Engineer: The target is the HTH araC/xylS-type domain of EutR, a DNA-binding transcriptional activator from Salmonella typhimurium.

Target sequence: SRAREYVLENMSEPLTVLDLCNQLHVSRRTLQNAFHAILGIGPNAWLKRIRLNAVRRELISPWSQSATVKDAAMQWGFWHLGQFATDYQQLFAEKPSLTLHQ

Starting binder: SREEEEEEWEEFLRRLQRIEERGSPDAPYEALAAARQFLRRREAAGALGEGITSEVLLAVLRFFKREQEAQMRRQQQ

The predicted pose of the binder on its target:
């Protein structure tokens, strides 16, 4: 949607654990403890999930500018494609190539 | 003032509720932006402390949990 495209286009940098600490005014230890207590995963794992979801949205979009799984993964900061594919399959229960060719 | 701070807190919670009801895929980023804006306002007013930052953190993470669960349900359809 236009609102989604606007938000993505206006993000200046990928979110990091440090960004979360700064934006929420908490220490790294506090952030990690709260993430584990409430979400059951750490902040790095959560940020990775956010990026994996962004890749998936790109792969299923018929209007995406990414032509390949590699292009979409690298756009969202995944440079080790073997590890990316493993992480993607763990989260979505399908390979990213299958998502692209549906 | 305490009344102003409580009104600001309630407005923040209403903003999170509206973000959740809208259901955008960008909702986690919108929630973070709302939290950042609220905390910056409190810092500028000299009213930032551990109590309010803990409350904001909890509100945001509970929001993330609900979004995660909603996303999982959509993927199973």
């Amino acid at each position: 949607s236009r609102a989604r495209e606007y938000v993505l286009e206006n993000m200046s940098e990928p979110l990091t654990v440090l960004d979360l600490c700064n934006q929420l005014h908490v220490s790294r230890r506090t952030l990690q403890n709260a993430f584990h207590a409430i979400l059951g995963i750490g902040p790095n794992a959560w940020l990775k999930r956010i990026r994996l979801n962004a890749v998936r949205r790109e792969l299923i979009s018929p209007w995406s500018q990414s032509a390949t799984v590699k292009d979409a993964a690298m756009q969202w900061g995944f440079w080790h494609l073997g590890q990316f594919a493993t992480d993607y399959q763990q989260l979505f229960a399908e390979k990213p190539s299958l998502t692209l060719h549906q | 003032s305490r009344e102003e701070e409580e009104e600001e807190w309630e407005e923040f919670l209403r903003r999170l509720q509206r973000i959740e009801e809208r259901g955008s895929p960008d909702a986690p980023y919108e929630a973070l932006a709302a939290a950042r804006q609220f905390l910056r306002r409190r810092e500028a007013a000299g009213a930032l402390g551990e109590g309010i930052t803990s409350e904001v953190l909890l509100a945001v993470l509970r929001f993330f949990k609900r979004e995660q669960e909603a996303q999982m349900r959509r993927q199973q359809q």

Analyst: Every structure and outcome here comes from computed predictions, not from measurements.

Engineer: The first step is binder L39→R. Does predicted binding increase, decrease or stay unchanged?

Analyst: It decreases sharply. L39, on the binder's second helix, rests against target L24 and H25. With arginine, the binder has no reliable placement. A charged side chain probably suits that partly greasy patch poorly.

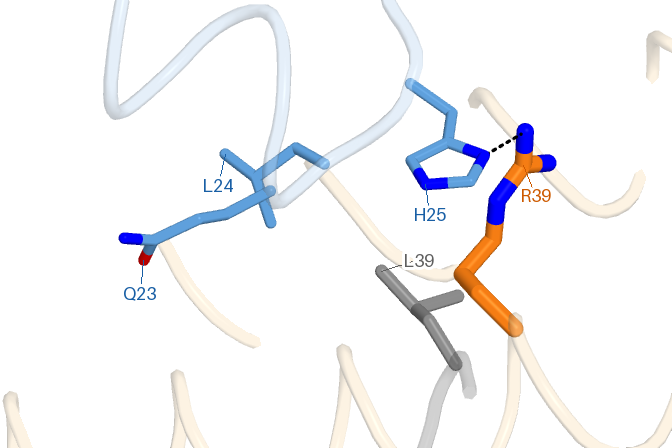
Binder L39→R beside target Q23, L24 and H25, with the old side chain gray, the new one orange and target residues blue, as in all close-ups. The close-ups each come from a single predicted structure, whose polar contacts are dashed; the text goes by what most predictions agree on, which may be fewer bonds.

Engineer: Does a K65→W variant hold onto the target as well as the parent sequence?

Analyst: No, it is predicted to hold far less well. K65, on the third helix, lies against target I38 and L39, and the variant has no dependable bound structure. Lysine offers a flexible hydrocarbon stem, whereas tryptophan's rigid rings may not fit.

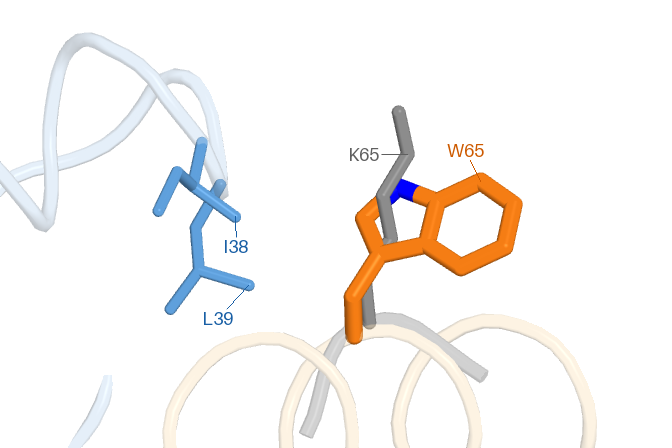
Binder K65→W with target I38 and L39.

Engineer: How does L61→K with Q75→M alter binding?

Analyst: It erodes predicted binding severely. Both sit on the third helix, L61 against target A34, F35 and I38, and Q75 against target F92. The new complex is too uncertain to read. I suspect the charge on a hydrophobic patch, but the changes aren't separated.

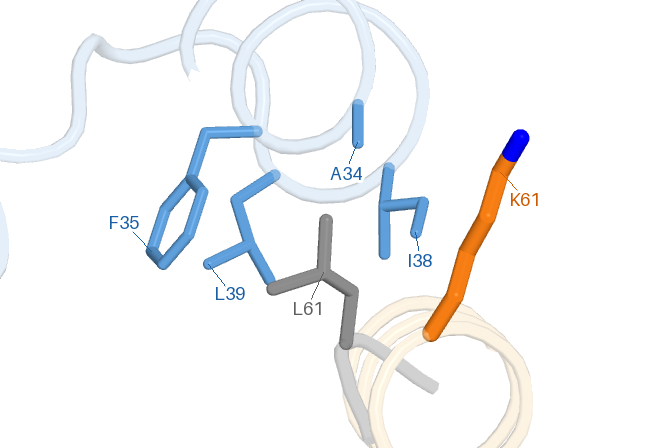
Binder L61→K with target A34, F35, I38 and L39.

Engineer: What's the binding outcome of E8→L with L39→F?

Analyst: A predicted reduction. Position 8, on the first helix, has no consistent target contact either way. F39 still meets target L24 and H25. However, binder P25 and P28 lose target R57 and I50 respectively, and binder Q68 trades its hydrogen bond to target R49 for one to the target L39 backbone. The larger ring may shift the binder, though E8→L could contribute.

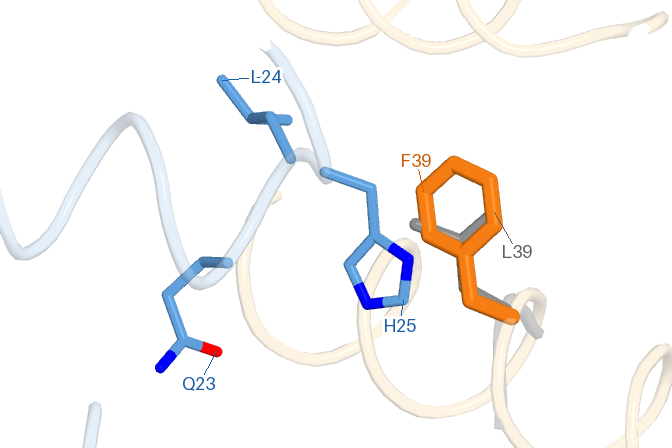
Binder L39→F with target Q23, L24 and H25, the old binder laid onto the new pose.

Engineer: Is expected binding higher, lower or unchanged with L61→R?

Analyst: Much lower. Leucine covers target A34, F35 and I38, while arginine leaves the binder without a convincing position. This change comes alone, supporting the idea that the patch resists a long, charged side chain.

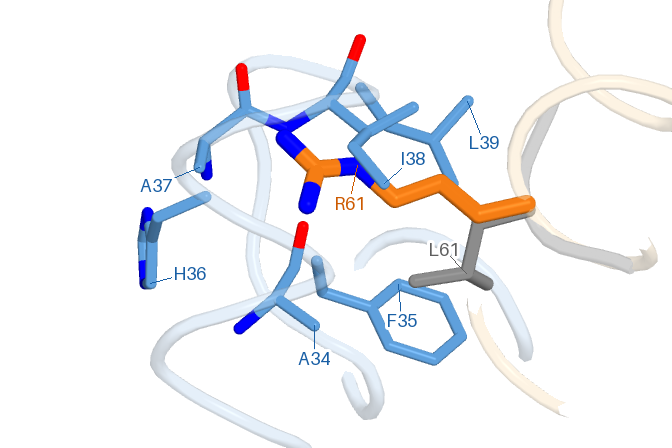
Binder L61→R near target A34, F35, I38 and L39, the variant laid onto the earlier design's pose.

Engineer: Does the binder hold on as well with A35→V and Q68→K?

Analyst: No, its predicted hold is far weaker, and its placement is uncertain. In the parent sequence, A35 on the second helix grazes target L24, and Q68 on the third hydrogen-bonds to target R49. Valine might crowd its neighbors, or lysine might repel that arginine; either could be responsible.

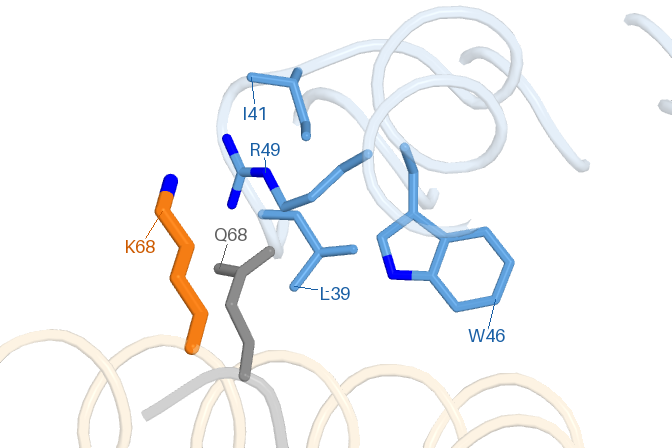
Binder Q68→K with target L39, I41, W46 and R49.

Engineer: What do L61→F and Q71→D do together?

Analyst: They greatly weaken predicted binding, and no trustworthy complex emerges. Phenylalanine brings more bulk to target A34, F35 and I38. Aspartate shortens a third-helix side chain that hydrogen-bonds to target N53. This pair alone can't tell us which matters.

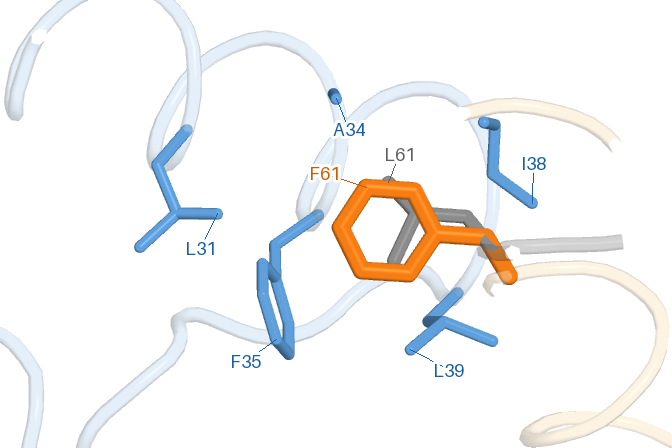
Binder L61→F with target L31, A34, F35, I38 and L39.

Engineer: What's the outcome of L57→E with Q75→E?

Analyst: A large drop in predicted binding. These third-helix residues normally meet target A34 and F92 respectively, but the variant finds no clear docking position. Both changes put negative charge beside nonpolar side chains, so either could be costly.

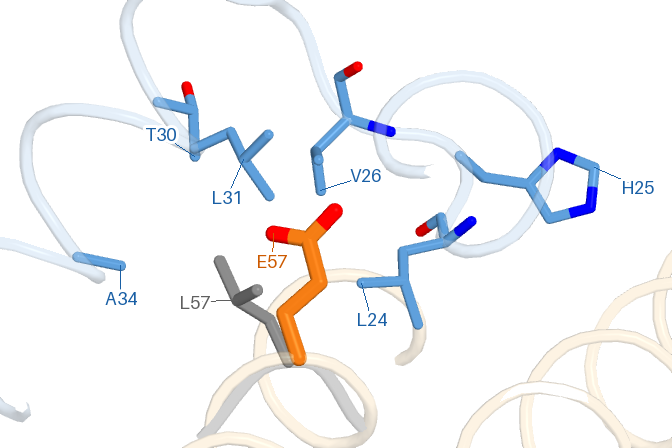
Binder L57→E near target V26, T30, L31 and A34, the variant laid onto the earlier design's pose.

Engineer: How would you classify the effect of L58→V?

Analyst: Predicted binding increases greatly. Leucine and valine both just brush target I38 from the third helix, so the contacts don't explain the gain. The smaller side chain may let the helix settle better. V58 joins the parent sequence.

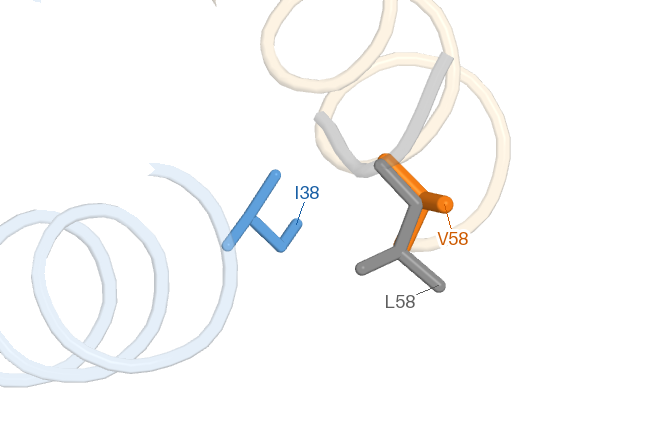
Binder L58→V with target I38.

Engineer: Does a V60→L variant hold on as well as that new parent sequence?

Analyst: Yes, about as well in the prediction. Either side chain reaches target L24 from the third helix. Binder L57 gains target L31 and binder L61 gains target L39, while binder F64 loses target F35 and Q75 loses target F92. Those shifts may cancel out. V60 stays.

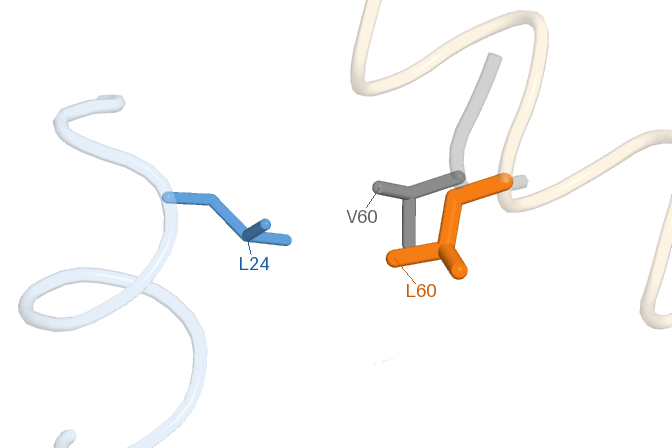
Binder V60→L with target L24.

Engineer: How does A35→G affect binding?

Analyst: It cuts predicted binding drastically. Alanine only skims target L24, yet with glycine the bound arrangement becomes unreliable. Glycine tends to destabilize helices, so the cost may lie in the binder's own fold.

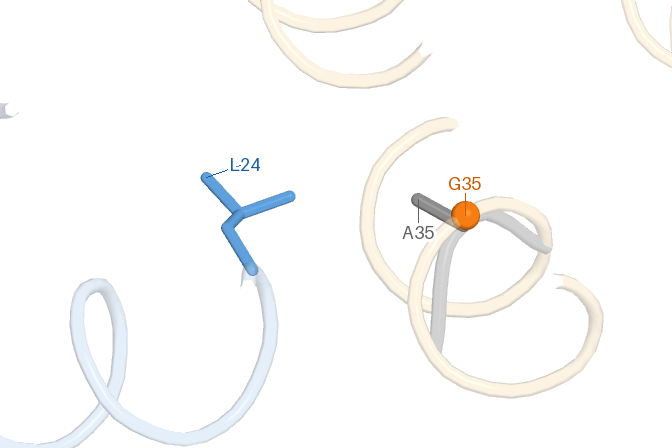
Binder A35→G with target L24, the variant laid onto the earlier design's pose.

Engineer: What comes of L39→I with L48→N?

Analyst: A steep fall in predicted binding. I39 keeps target L24 and H25, while position 48, in a binder loop, loses its faint contact with target H25. That seems too little to explain the fall. Isoleucine's branching or the polar asparagine might disturb the binder's packing.

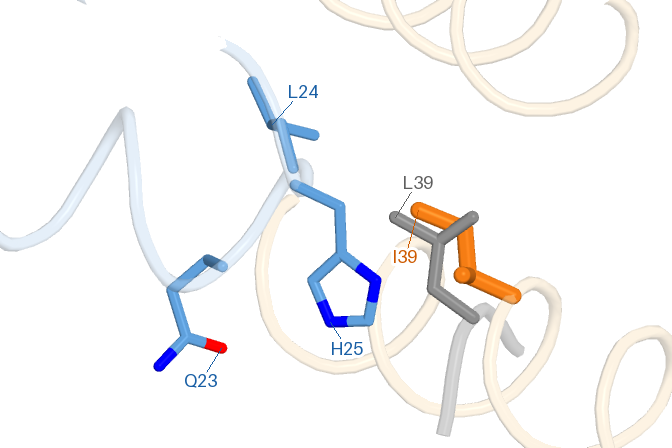
Binder L39→I with target Q23, L24 and H25.

Engineer: Does L39→A raise, lower or preserve expected binding?

Analyst: It lowers it greatly. Alanine no longer reaches target L24 and hardly meets H25, and binder R36 loses target Q23. This position seems to need enough nonpolar bulk to fill the space.

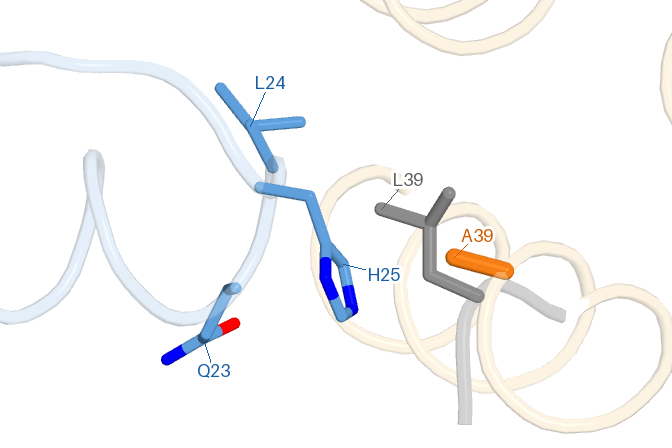
Binder L39→A with target Q23, L24 and H25.

Engineer: Is the hold maintained with Y29→A and L39→R?

Analyst: No, it is predicted to be much poorer. Y29, on the second helix, covers target M11, L15 and I50, and alanine gives these up. R39 hydrogen-bonds to target H25 but loses L24. Binder R36 also loses target Q23, and binder L61 replaces K65 against target L39. The hydrogen bond apparently can't offset the lost hydrophobic contact. Since L39→R fares badly alone, tyrosine's share is unclear.

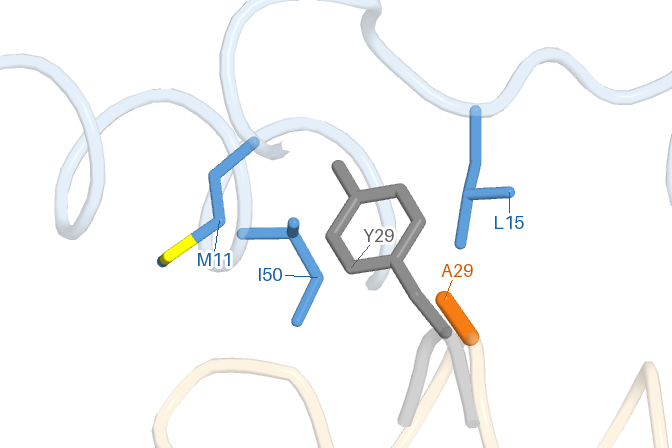
Binder Y29→A with target M11, L15 and I50.

Engineer: What does P28→V with Q71→E do to binding?

Analyst: It boosts predicted binding. Valine keeps proline's contact with target W46, early in the second helix. E71 lies against target N53 without glutamine's hydrogen bond. Elsewhere, binder D26 gains a salt bridge to target R4, and binder Y29 reaches target V7 and L8. Replacing proline may let this region adjust, though neither change is isolated. Both enter the parent sequence.

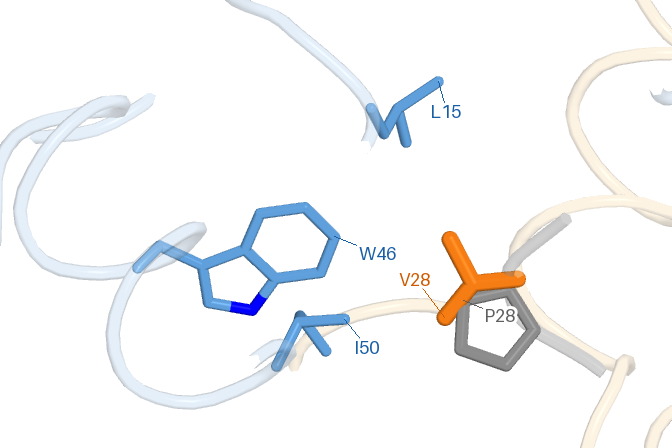
Binder P28→V with target L15, W46 and I50.

Engineer: What's the outcome of L48→I with L61→A?

Analyst: No meaningful shift in predicted binding. A61 keeps target I38 but loses A34 and F35, while I48 sits more fully against target H25, and binder L57 gains target T30 and L31. The D26 salt bridge goes, as do binder Y29's contact with target L8 and binder L32's with target M11. A small residue at 61 is tolerated in this pairing, perhaps because others compensate. Neither change is kept.

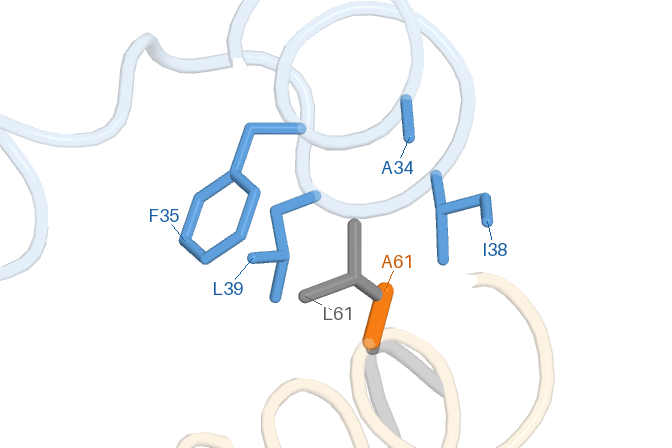
Binder L61→A with target A34, F35, I38 and L39.

Engineer: Does predicted binding go up, go down or stay level with V28→Y?

Analyst: It goes down. Tyrosine keeps target W46 and adds I50, while binder Y29 gains target M11 and L48 settles against target H25. But binder L32, R36 and V60 lose target M11, N10 and L24 respectively. The big ring may gain local contact by displacing the rest of the binder.

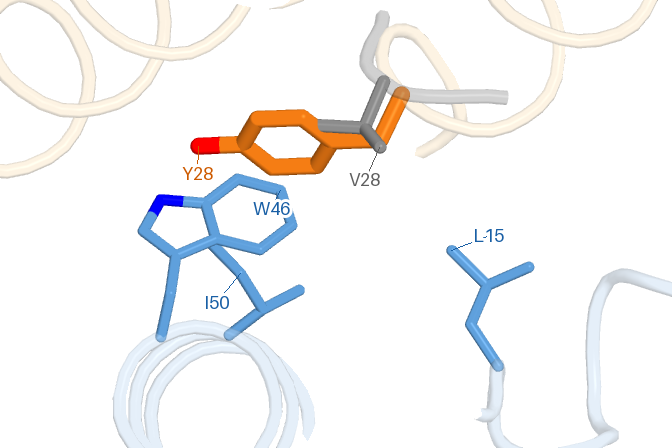
Binder V28→Y with target L15, W46 and I50.

Engineer: Does the binder hold on as well with L61→F alone?

Analyst: No, far less well in the prediction. Phenylalanine keeps target A34, F35 and I38 and adds L31 and L39, and binder L57 gains target V26. Yet binder V58 loses target I38, and F64 loses target F35. The ring probably crowds its neighbors out, so touching more of the target needn't mean a better fit.

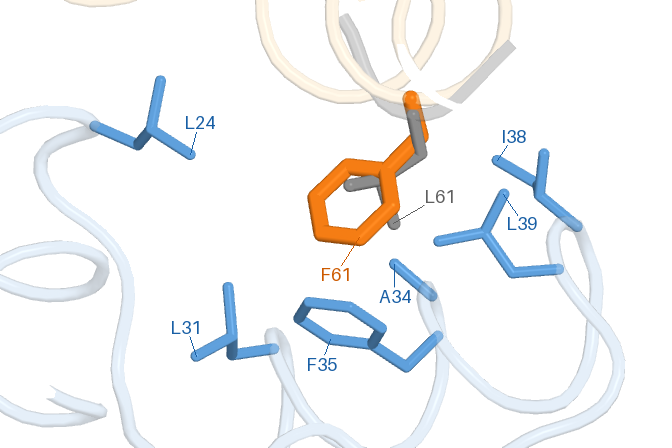
Binder L61→F with target L31, A34, F35, I38 and L39.

Engineer: How does E71→D affect binding?

Analyst: It leaves predicted binding about as is. The shorter aspartate only grazes target N53. Binder L32 swaps target M11 for Q23, binder Y29 loses target L8, and the D26 salt bridge disappears. Neither that bridge nor close contact with N53 seems essential. E71 stays.

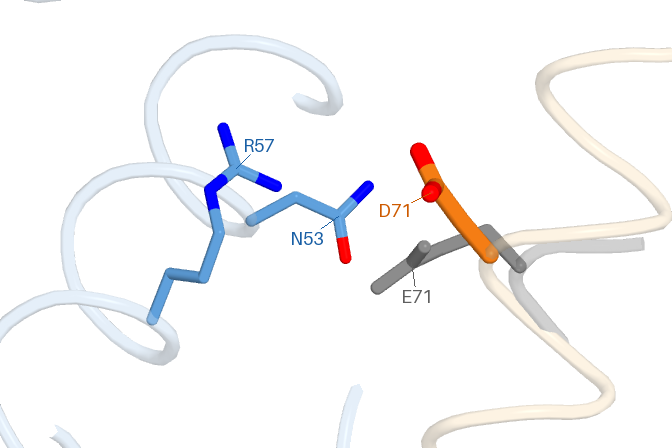
Binder E71→D with target N53 and R57.

Engineer: Which design is best overall?

Analyst: The one carrying L58→V, P28→V and Q71→E. It is predicted to bind far better than the starting binder, with a confidently modelled interface.

Final sequence: SREEEEEEWEEFLRRLQRIEERGSPDAVYEALAAARQFLRRREAAGALGEGITSEVLVAVLRFFKREQEAEMRRQQQ

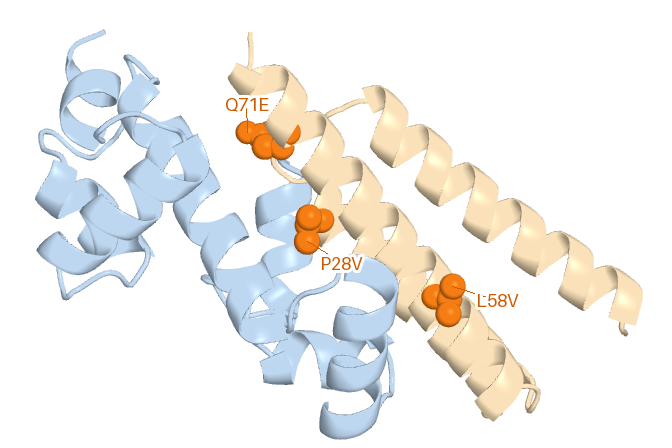
The whole final complex, with the target pale blue, the binder pale orange and side chains that differ from the start as orange spheres.

Engineer: So what does this target want from a binder?

Analyst: The predictions favor closely fitting hydrophobic side chains along two helices. On the binder's second helix, V28 meets target W46, Y29 covers target V7, L8 and L15, and L32 spans target M11, L15, L20 and L24. Leucine is the favored residue at binder 39, against target L24 and H25, with alanine at binder 35.

On the third helix, L57, V58, L61 and F64 cover target A34, F35, I38, L39 and W46. Valine beats leucine at 58, either serves at 60, and 61 appears to suit a nonpolar residue no bulkier than leucine. Among the polar residues, binder D26 pairs with target R4, R36 hydrogen-bonds to target N10 and Q23, and position 71 accepts glutamate or aspartate.

The predictions disfavor arginine at binder 39 or 61, alanine at 39, glycine at 35, and large aromatic rings at 28, 61 or 65, even where a ring adds contacts.